# A nanobody on the helical face of an archaeal thioredoxin

The surface that this nanobody covers on archaeal thioredoxin is a largely hydrophobic helical ridge, bordered by loops and acidic side chains.

Target sequence: MVFQELVTDLDLSNHDNFVKNDFSVVHYFSDAKMDCLCVLPIFEGIAEEFNGKAQFGKVNIEEAEDVAKKHKVLRVPSILFFKKGNVIDRIEKFNSEDALRDKISCLL

Starting nanobody: EVQLVESGGGLVQTGDSLRLSCAASGSIANIYYTAWFRQAPGKQRELVARVNSGGKIKYADFAKVRFTISRDTAKQTVYLQMSSLRPEDTAVYYCAVALGFKAYWGQGTQVTVSS

Modelled complex:
Amino acid sequence: MVFQELVTDLDLSNHDNFVKNDFSVVHYFSDAKMDCLCVLPIFEGIAEEFNGKAQFGKVNIEEAEDVAKKHKVLRVPSILFFKKGNVIDRIEKFNSEDALRDKISCLL
Amino acid sequence: EVQLVESGGGLVQTGDSLRLSCAASGSIANIYYTAWFRQAPGKQRELVARVNSGGKIKYADFAKVRFTISRDTAKQTVYLQMSSLRPEDTAVYYCAVALGFKAYWGQGTQVTVSS
Repeated sequence: MVFQELVTDLDLSNHDNFVKNDFSVVHYFSDAKMDCLCVLPIFEGIAEEFNGKAQFGKVNIEEAEDVAKKHKVLRVPSILFFKKGNVIDRIEKFNSEDALRDKISCLL
Repeated sequence: EVQLVESGGGLVQTGDSLRLSCAASGSIANIYYTAWFRQAPGKQRELVARVNSGGKIKYADFAKVRFTISRDTAKQTVYLQMSSLRPEDTAVYYCAVALGFKAYWGQGTQVTVSS
């Protein structure tokens, strides 16, 4: 599936290497929360829009709890923005596709 | 603007099969995810299966072999075919849809699997 290839599934084994790139955007989610499932397709659409300009990943916090703890992800859905391994911004209440698009454009 | 009605639950015996239905009122073409969740007594609600508008499906580990999610877009209906049912499958099963930032839930249908 094209959307699956544009948004990389991340866990403890690949998260740290993934976020070392110039600009990465990572969605932290739970399958048990419908709010997170509402975000997944919107995030995939944004990943398609910015393909080649940033890397996009997602973390299922039930499957990678240690990764979420390491980055102080206390709520889902959360979107964290990385440059060269460092968190440079985050969104912890994702309720606007335009706000996400604008933040990505600003941080590029 | 989306209403969901589940049906097909009931009391069955271990090893039986059961098909749940979720009928949507409104436009199912605008729905990106449709999902089945379940909640057993005293437990947290958990995903069973989800399907996106392009037909891509994800199952929870416990459901991968025994359950099948499918859609009939002409009837605006999503199904959950459950086979080889076990007492631990006893739960209220909920249909849910994601439309933009909003989730819509059905009222739930009870499935009880006796020994």

All structures, and all gains or losses of binding, are computed rather than measured. Numbering is sequential along each chain.

At the outset, binder Phe37, Ala96, Ala103 and Trp105 surround target Met34. Binder Tyr32, Tyr33, Ala98 and Phe101 line the rest of the ridge, while Arg50 and Lys58 pair with target Asp31. Each variant is made from, and compared with, the best design so far, called the incumbent.

## Ala103Ile

Predicted affinity following Ala103Ile turns out much lower. The CDR3 alanine rests against target Met34, and with isoleucine the binder has no reliable placement. The branched side chain may be hard to accommodate in this version of the loop. The starting design stays.

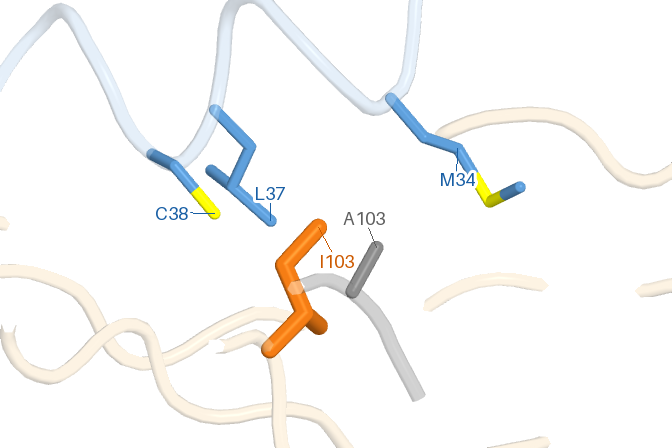
Ala103Ile near target Met34, Leu37 and Cys38, with the old side chain gray, the new one orange and target residues blue. In every panel, a dashed line is a polar contact in that particular model; the text follows the consensus of the predictions, so the two can differ.

## Lys56Ile

The Lys56Ile variant is predicted to bind about as tightly as the incumbent. Neither side chain at this CDR2 position keeps a contact with the target, which probably explains why removing the charge matters so little here. Lysine is retained.

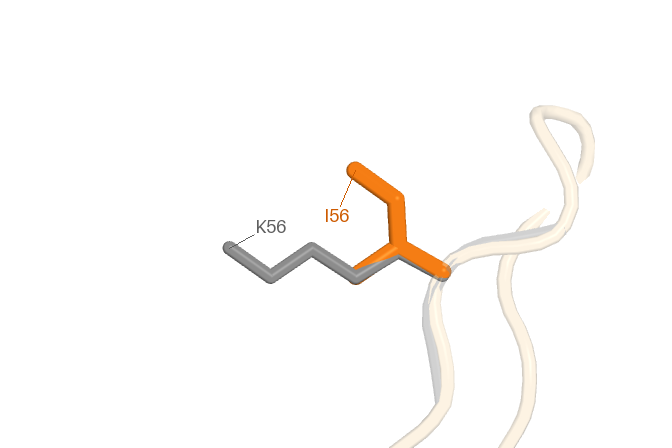
Lys56Ile, with the old binder laid onto the new pose and no target residue close enough to draw.

## Lys58Glu

Compared with the incumbent, the binder carrying Lys58Glu shows a large loss of computed affinity. The CDR2 lysine forms a salt bridge with target Asp31. Glutamate would replace that attraction with repulsion, a likely cause, although the variant's position on the target is uncertain. The mutation is dropped.

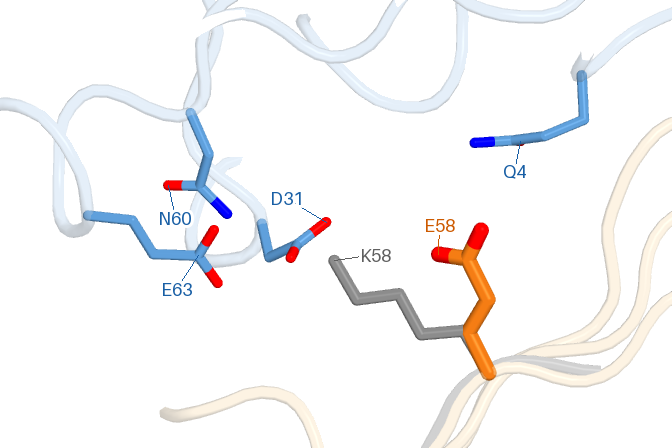
Lys58Glu laid onto the earlier pose, near target Gln4, Asp31, Asn60 and Glu63.

## Tyr33Val, Lys58Asn and Gly100Ile

The sequence containing Tyr33Val, Lys58Asn and Gly100Ile is expected to bind far more loosely and is set aside. No convincing complex emerges. The mutations remove a CDR1 ring from target Leu40 and Pro41, take away a charge facing target Asp31, and add CDR3 bulk where glycine grazes target Cys38 and Ile42. Any of these could contribute.

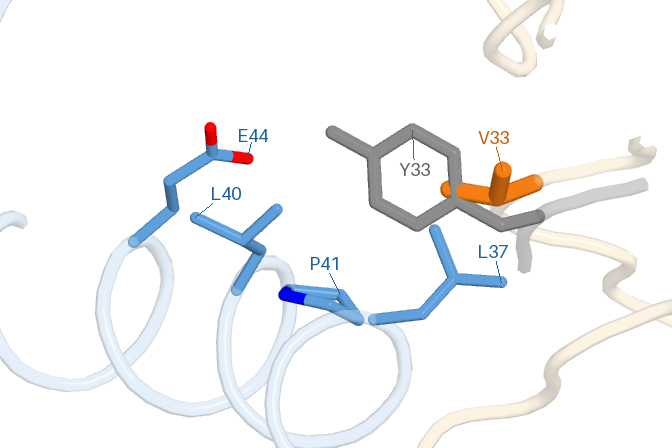
Tyr33Val with target Leu37, Leu40, Pro41 and Glu44.

## Phe101Leu

When Phe101Leu is introduced, predicted binding improves. The CDR3 phenylalanine touches target Ile42, Phe94, Ser96 and Glu97, whereas leucine keeps only the two hydrophobic partners, Ile42 and Phe94. The smaller side chain may suit this patch without pressing on its polar edge. This variant becomes the incumbent.

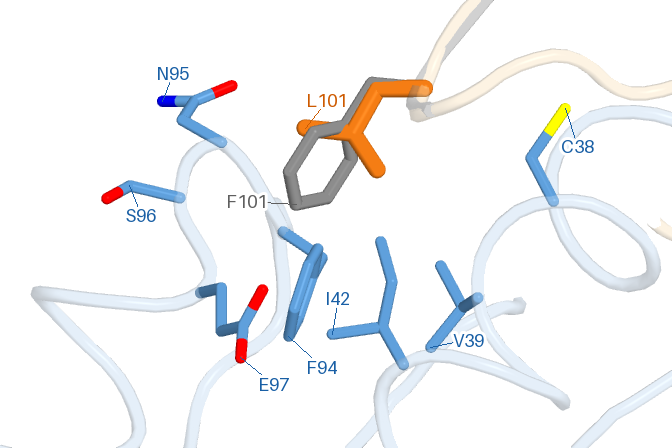
Phe101Leu among target residues including Ile42, Phe94, Ser96 and Glu97.

## Tyr32Asn

Modelled affinity after Tyr32Asn is essentially unchanged. In CDR1, tyrosine lies against target Pro41 and hydrogen-bonds to target Glu44. Asparagine preserves only the proline contact, suggesting that this hydrogen bond adds little overall. Tyrosine stays.

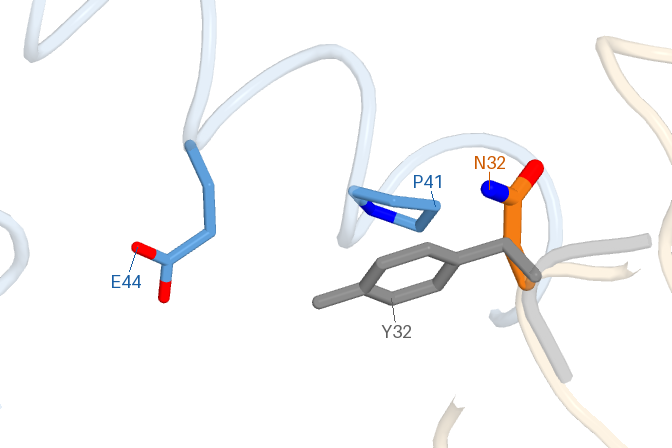
Tyr32Asn beside target Pro41 and Glu44.

## Ala98Pro

The Ala98Pro variant is predicted to bind much more tightly and becomes the incumbent. Alanine at this CDR3 position reaches only target Cys38, while proline spans Leu37, Cys38 and Pro41. Its ring adds compact nonpolar surface and restricts the backbone, which may hold the loop in a shape that fits the helix.

Contacts also shift elsewhere. Binder Asn52 gains hydrogen bonds to target Glu5 and Glu44, and binder Arg50 moves from target Leu37 to Leu40. Binder Tyr32 and Phe37 lose their respective contacts with target Pro41 and Ala32.

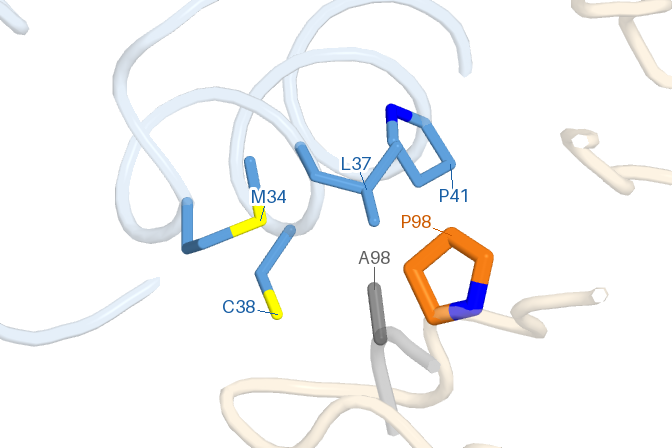
Ala98Pro with target Met34, Leu37, Cys38 and Pro41.

## Asn30Gly, Lys56Ser and Pro98Ala

Against the incumbent, the binder carrying Asn30Gly, Lys56Ser and Pro98Ala shows a steep drop in predicted affinity and is not kept. Position 98 again touches only target Cys38, and both hydrogen bonds of binder Asn52 vanish. Binder Lys56 now lies against target Glu5 and pairs with Asp9, albeit near the target's own Lys58, and serine loses these contacts. Position 30 in CDR1 has no lasting partner either way. Losing proline is a plausible cause, but its share is not isolated.

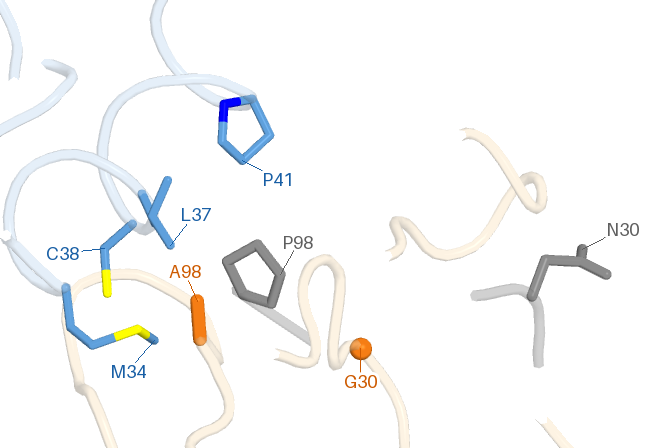
Pro98Ala and Asn30Gly with target Met34, Leu37, Cys38 and Pro41.

## Gly100Ile

The sequence containing Gly100Ile is modelled as binding far more loosely. Glycine only brushes target Cys38 and Ile42, yet replacing it leaves no well-defined complex. CDR3 may need either the clearance or the backbone angles that glycine allows. The incumbent stands.

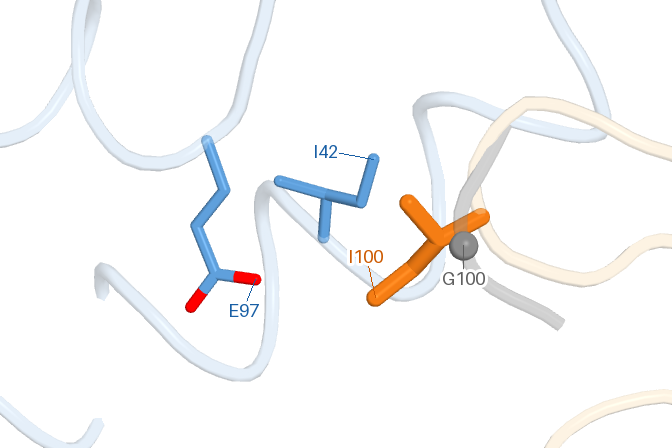
Gly100Ile near target Ile42 and Glu97.

## Tyr33Arg

When Tyr33Arg enters the incumbent, computed binding declines sharply. Arginine keeps the contact with target Pro41 and gains a salt bridge to Glu44. However, both it and binder Arg50 are out of contact with target Leu40, and binder Asn52 loses its hydrogen bonds. The new ion pair apparently cannot make up for the ring's packing and the surrounding network, so tyrosine remains.

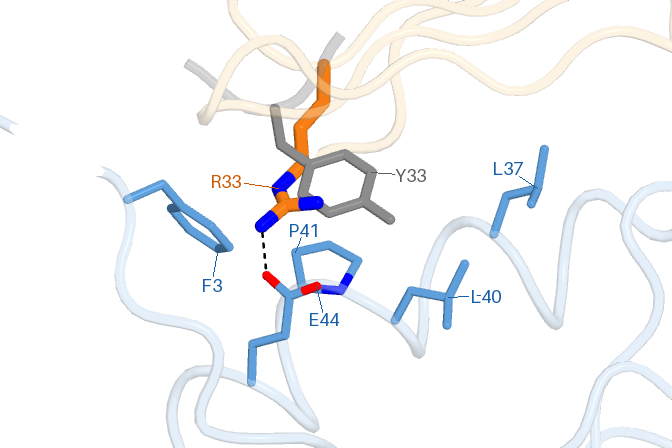
Tyr33Arg with target Phe3, Leu37, Leu40, Pro41 and Glu44.

## Asn52Gly

Predicted affinity following Asn52Gly comes out lower. Without its amide, this CDR2 residue no longer bridges target Glu5 and Glu44 and merely skims the latter. Neighbouring binder Ser53 picks up a hydrogen bond to Glu44, which may soften the loss. Asparagine is kept.

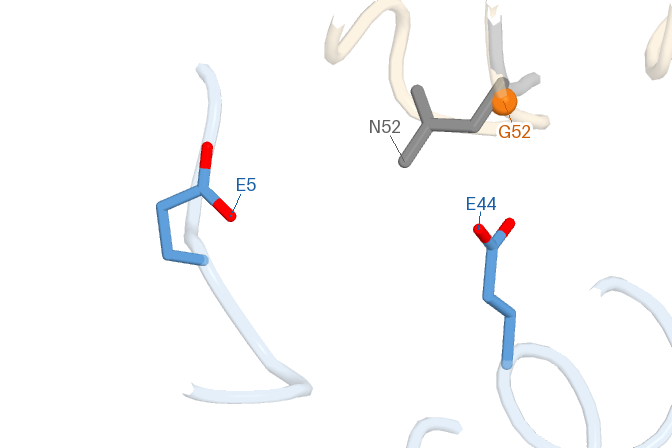
Asn52Gly beside target Glu5 and Glu44.

## Ile28Thr, Lys102Glu and Ala103Ile

The variant with Ile28Thr, Lys102Glu and Ala103Ile is expected to bind more tightly, and all three mutations are carried forward. Binder Ala103 now only grazes target Leu37 and Cys38, while isoleucine fits against both and against Met34. Position 28 in CDR1 makes no stable contact, and position 102 in CDR3 scarcely meets target Cys38, before or after.

The added packing is a possible explanation, but no single mutation can be credited. Ala103Ile alone fares badly in the starting design, so its effect seems to depend on its companions or on the remodelled CDR3.

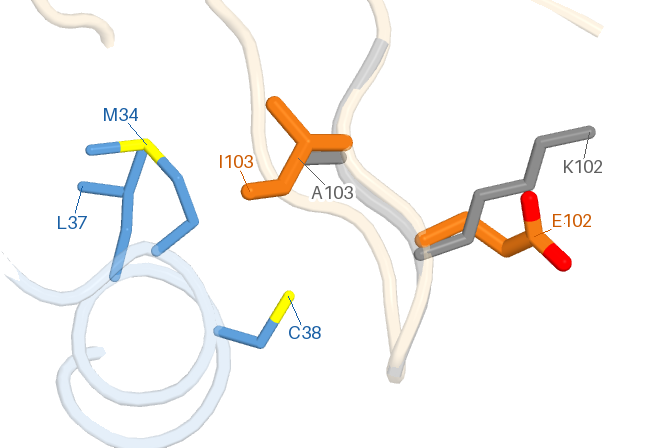
Ala103Ile and Lys102Glu with target Met34, Leu37 and Cys38.

## Tyr33Lys

Relative to the new incumbent, the binder carrying Tyr33Lys shows a large loss of predicted affinity and is discarded. It cannot be placed with confidence. A flexible, charged chain is probably a poor substitute for a broad ring over target Leu40 and Pro41, in keeping with the arginine result.

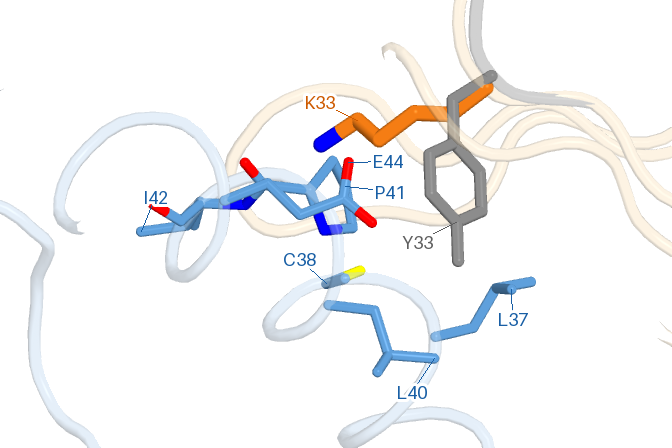
Tyr33Lys laid onto the earlier pose, near target residues including Leu40, Pro41 and Glu44.

## Asn52Lys, Gly54Val and Leu101Pro

The sequence containing Asn52Lys, Gly54Val and Leu101Pro is computed to bind much more weakly and is not adopted. Its binding geometry is unresolved. Lysine replaces the amide linking target Glu5 and Glu44, valine enlarges a CDR2 glycine next to target Phe3, and proline constrains CDR3 where leucine meets target Phe94. Their effects cannot be separated.

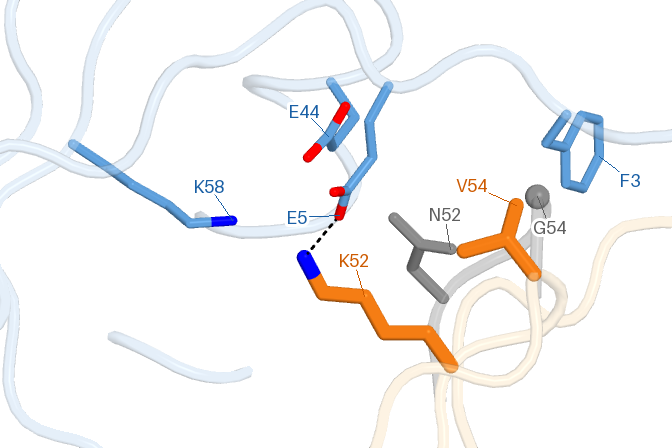
Asn52Lys and Gly54Val with target Phe3, Glu5, Glu44 and Lys58.

## Asn52Tyr

When Asn52Tyr is introduced, predicted binding falls steeply. Tyrosine hydrogen-bonds to target Asp31 and leans on Leu40, giving up Glu5 and Glu44. Binder Tyr33 loses target Leu40, and binder Lys56 loses target Glu5. New contacts from binder Arg50 to target Leu37 and binder Ser53 to target Glu44 apparently do not compensate. The large ring may displace its neighbours, and asparagine stays.

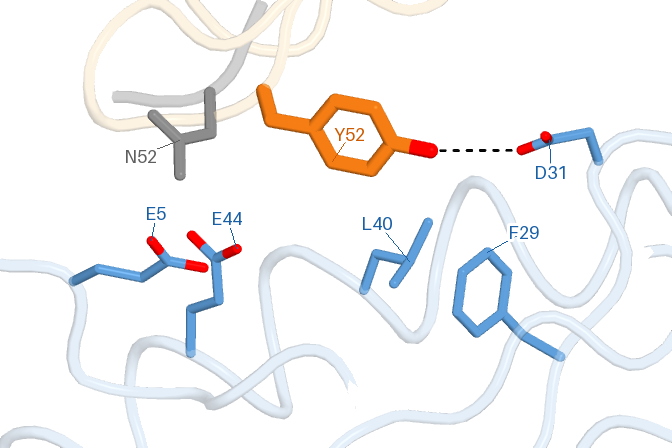
Asn52Tyr with target Glu5, Phe29, Asp31, Leu40 and Glu44.

## Tyr33Ser, Pro98Leu and Ile103Pro

Modelled affinity after Tyr33Ser, Pro98Leu and Ile103Pro turns out far lower, and the incumbent holds. The three original residues together cover the target ridge from Met34 to Pro41, and the variant finds no dependable fit. Lost packing and altered CDR3 geometry could both be responsible.

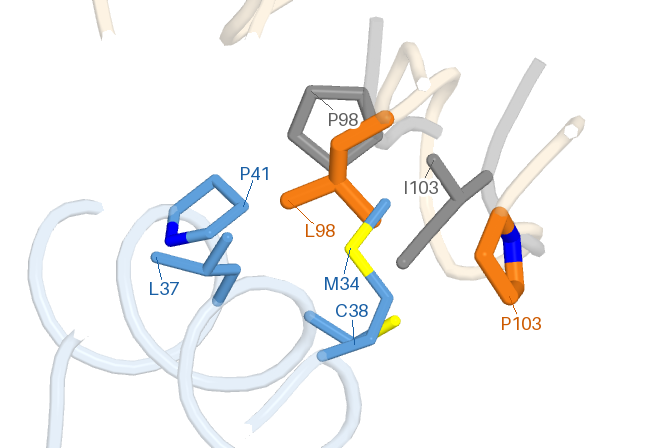
Pro98Leu and Ile103Pro with target Met34, Leu37, Cys38 and Pro41.

## The resulting design

The best design carries Ile28Thr, Ala98Pro, Phe101Leu, Lys102Glu and Ala103Ile. It is predicted to bind far better than the start, with a confidently modelled interface.

Final sequence: EVQLVESGGGLVQTGDSLRLSCAASGSTANIYYTAWFRQAPGKQRELVARVNSGGKIKYADFAKVRFTISRDTAKQTVYLQMSSLRPEDTAVYYCAVPLGLEIYWGQGTQVTVSS

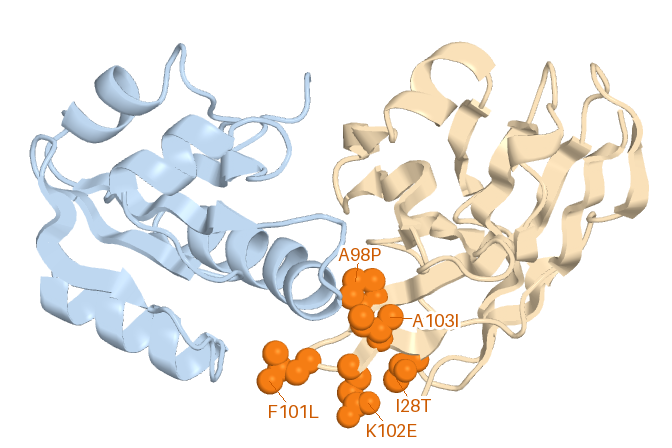
The whole final complex, with the target pale blue, the binder pale orange and side chains that differ from the start as orange spheres.

## What this surface asks of a binder

The predictions favor closely fitted nonpolar side chains along the ridge. Binder Pro98 covers target Leu37, Cys38 and Pro41, and the aromatic ring of binder Tyr33 covers target Leu40 and Pro41. Binder Ile103, given a suitable loop, joins framework Phe37 and Trp105 around target Met34. At binder position 101, beside target Phe94, leucine is preferred to phenylalanine.

At the acidic border, they favor a small amide at binder position 52, linking target Glu5 and Glu44. Binder Arg50, Lys56 and Lys58 supply positive charges that end up paired with target Asp31, Asp9 and Glu63 respectively, though only position 58 has single-mutation evidence that its charge matters.

They disfavor an acid at binder position 58, a positive chain at 33, a bulky replacement for Gly100, and either removing or greatly enlarging the side chain at 52. A new salt bridge or hydrogen bond appears to be a poor trade when it disrupts the packing and polar contacts already in place.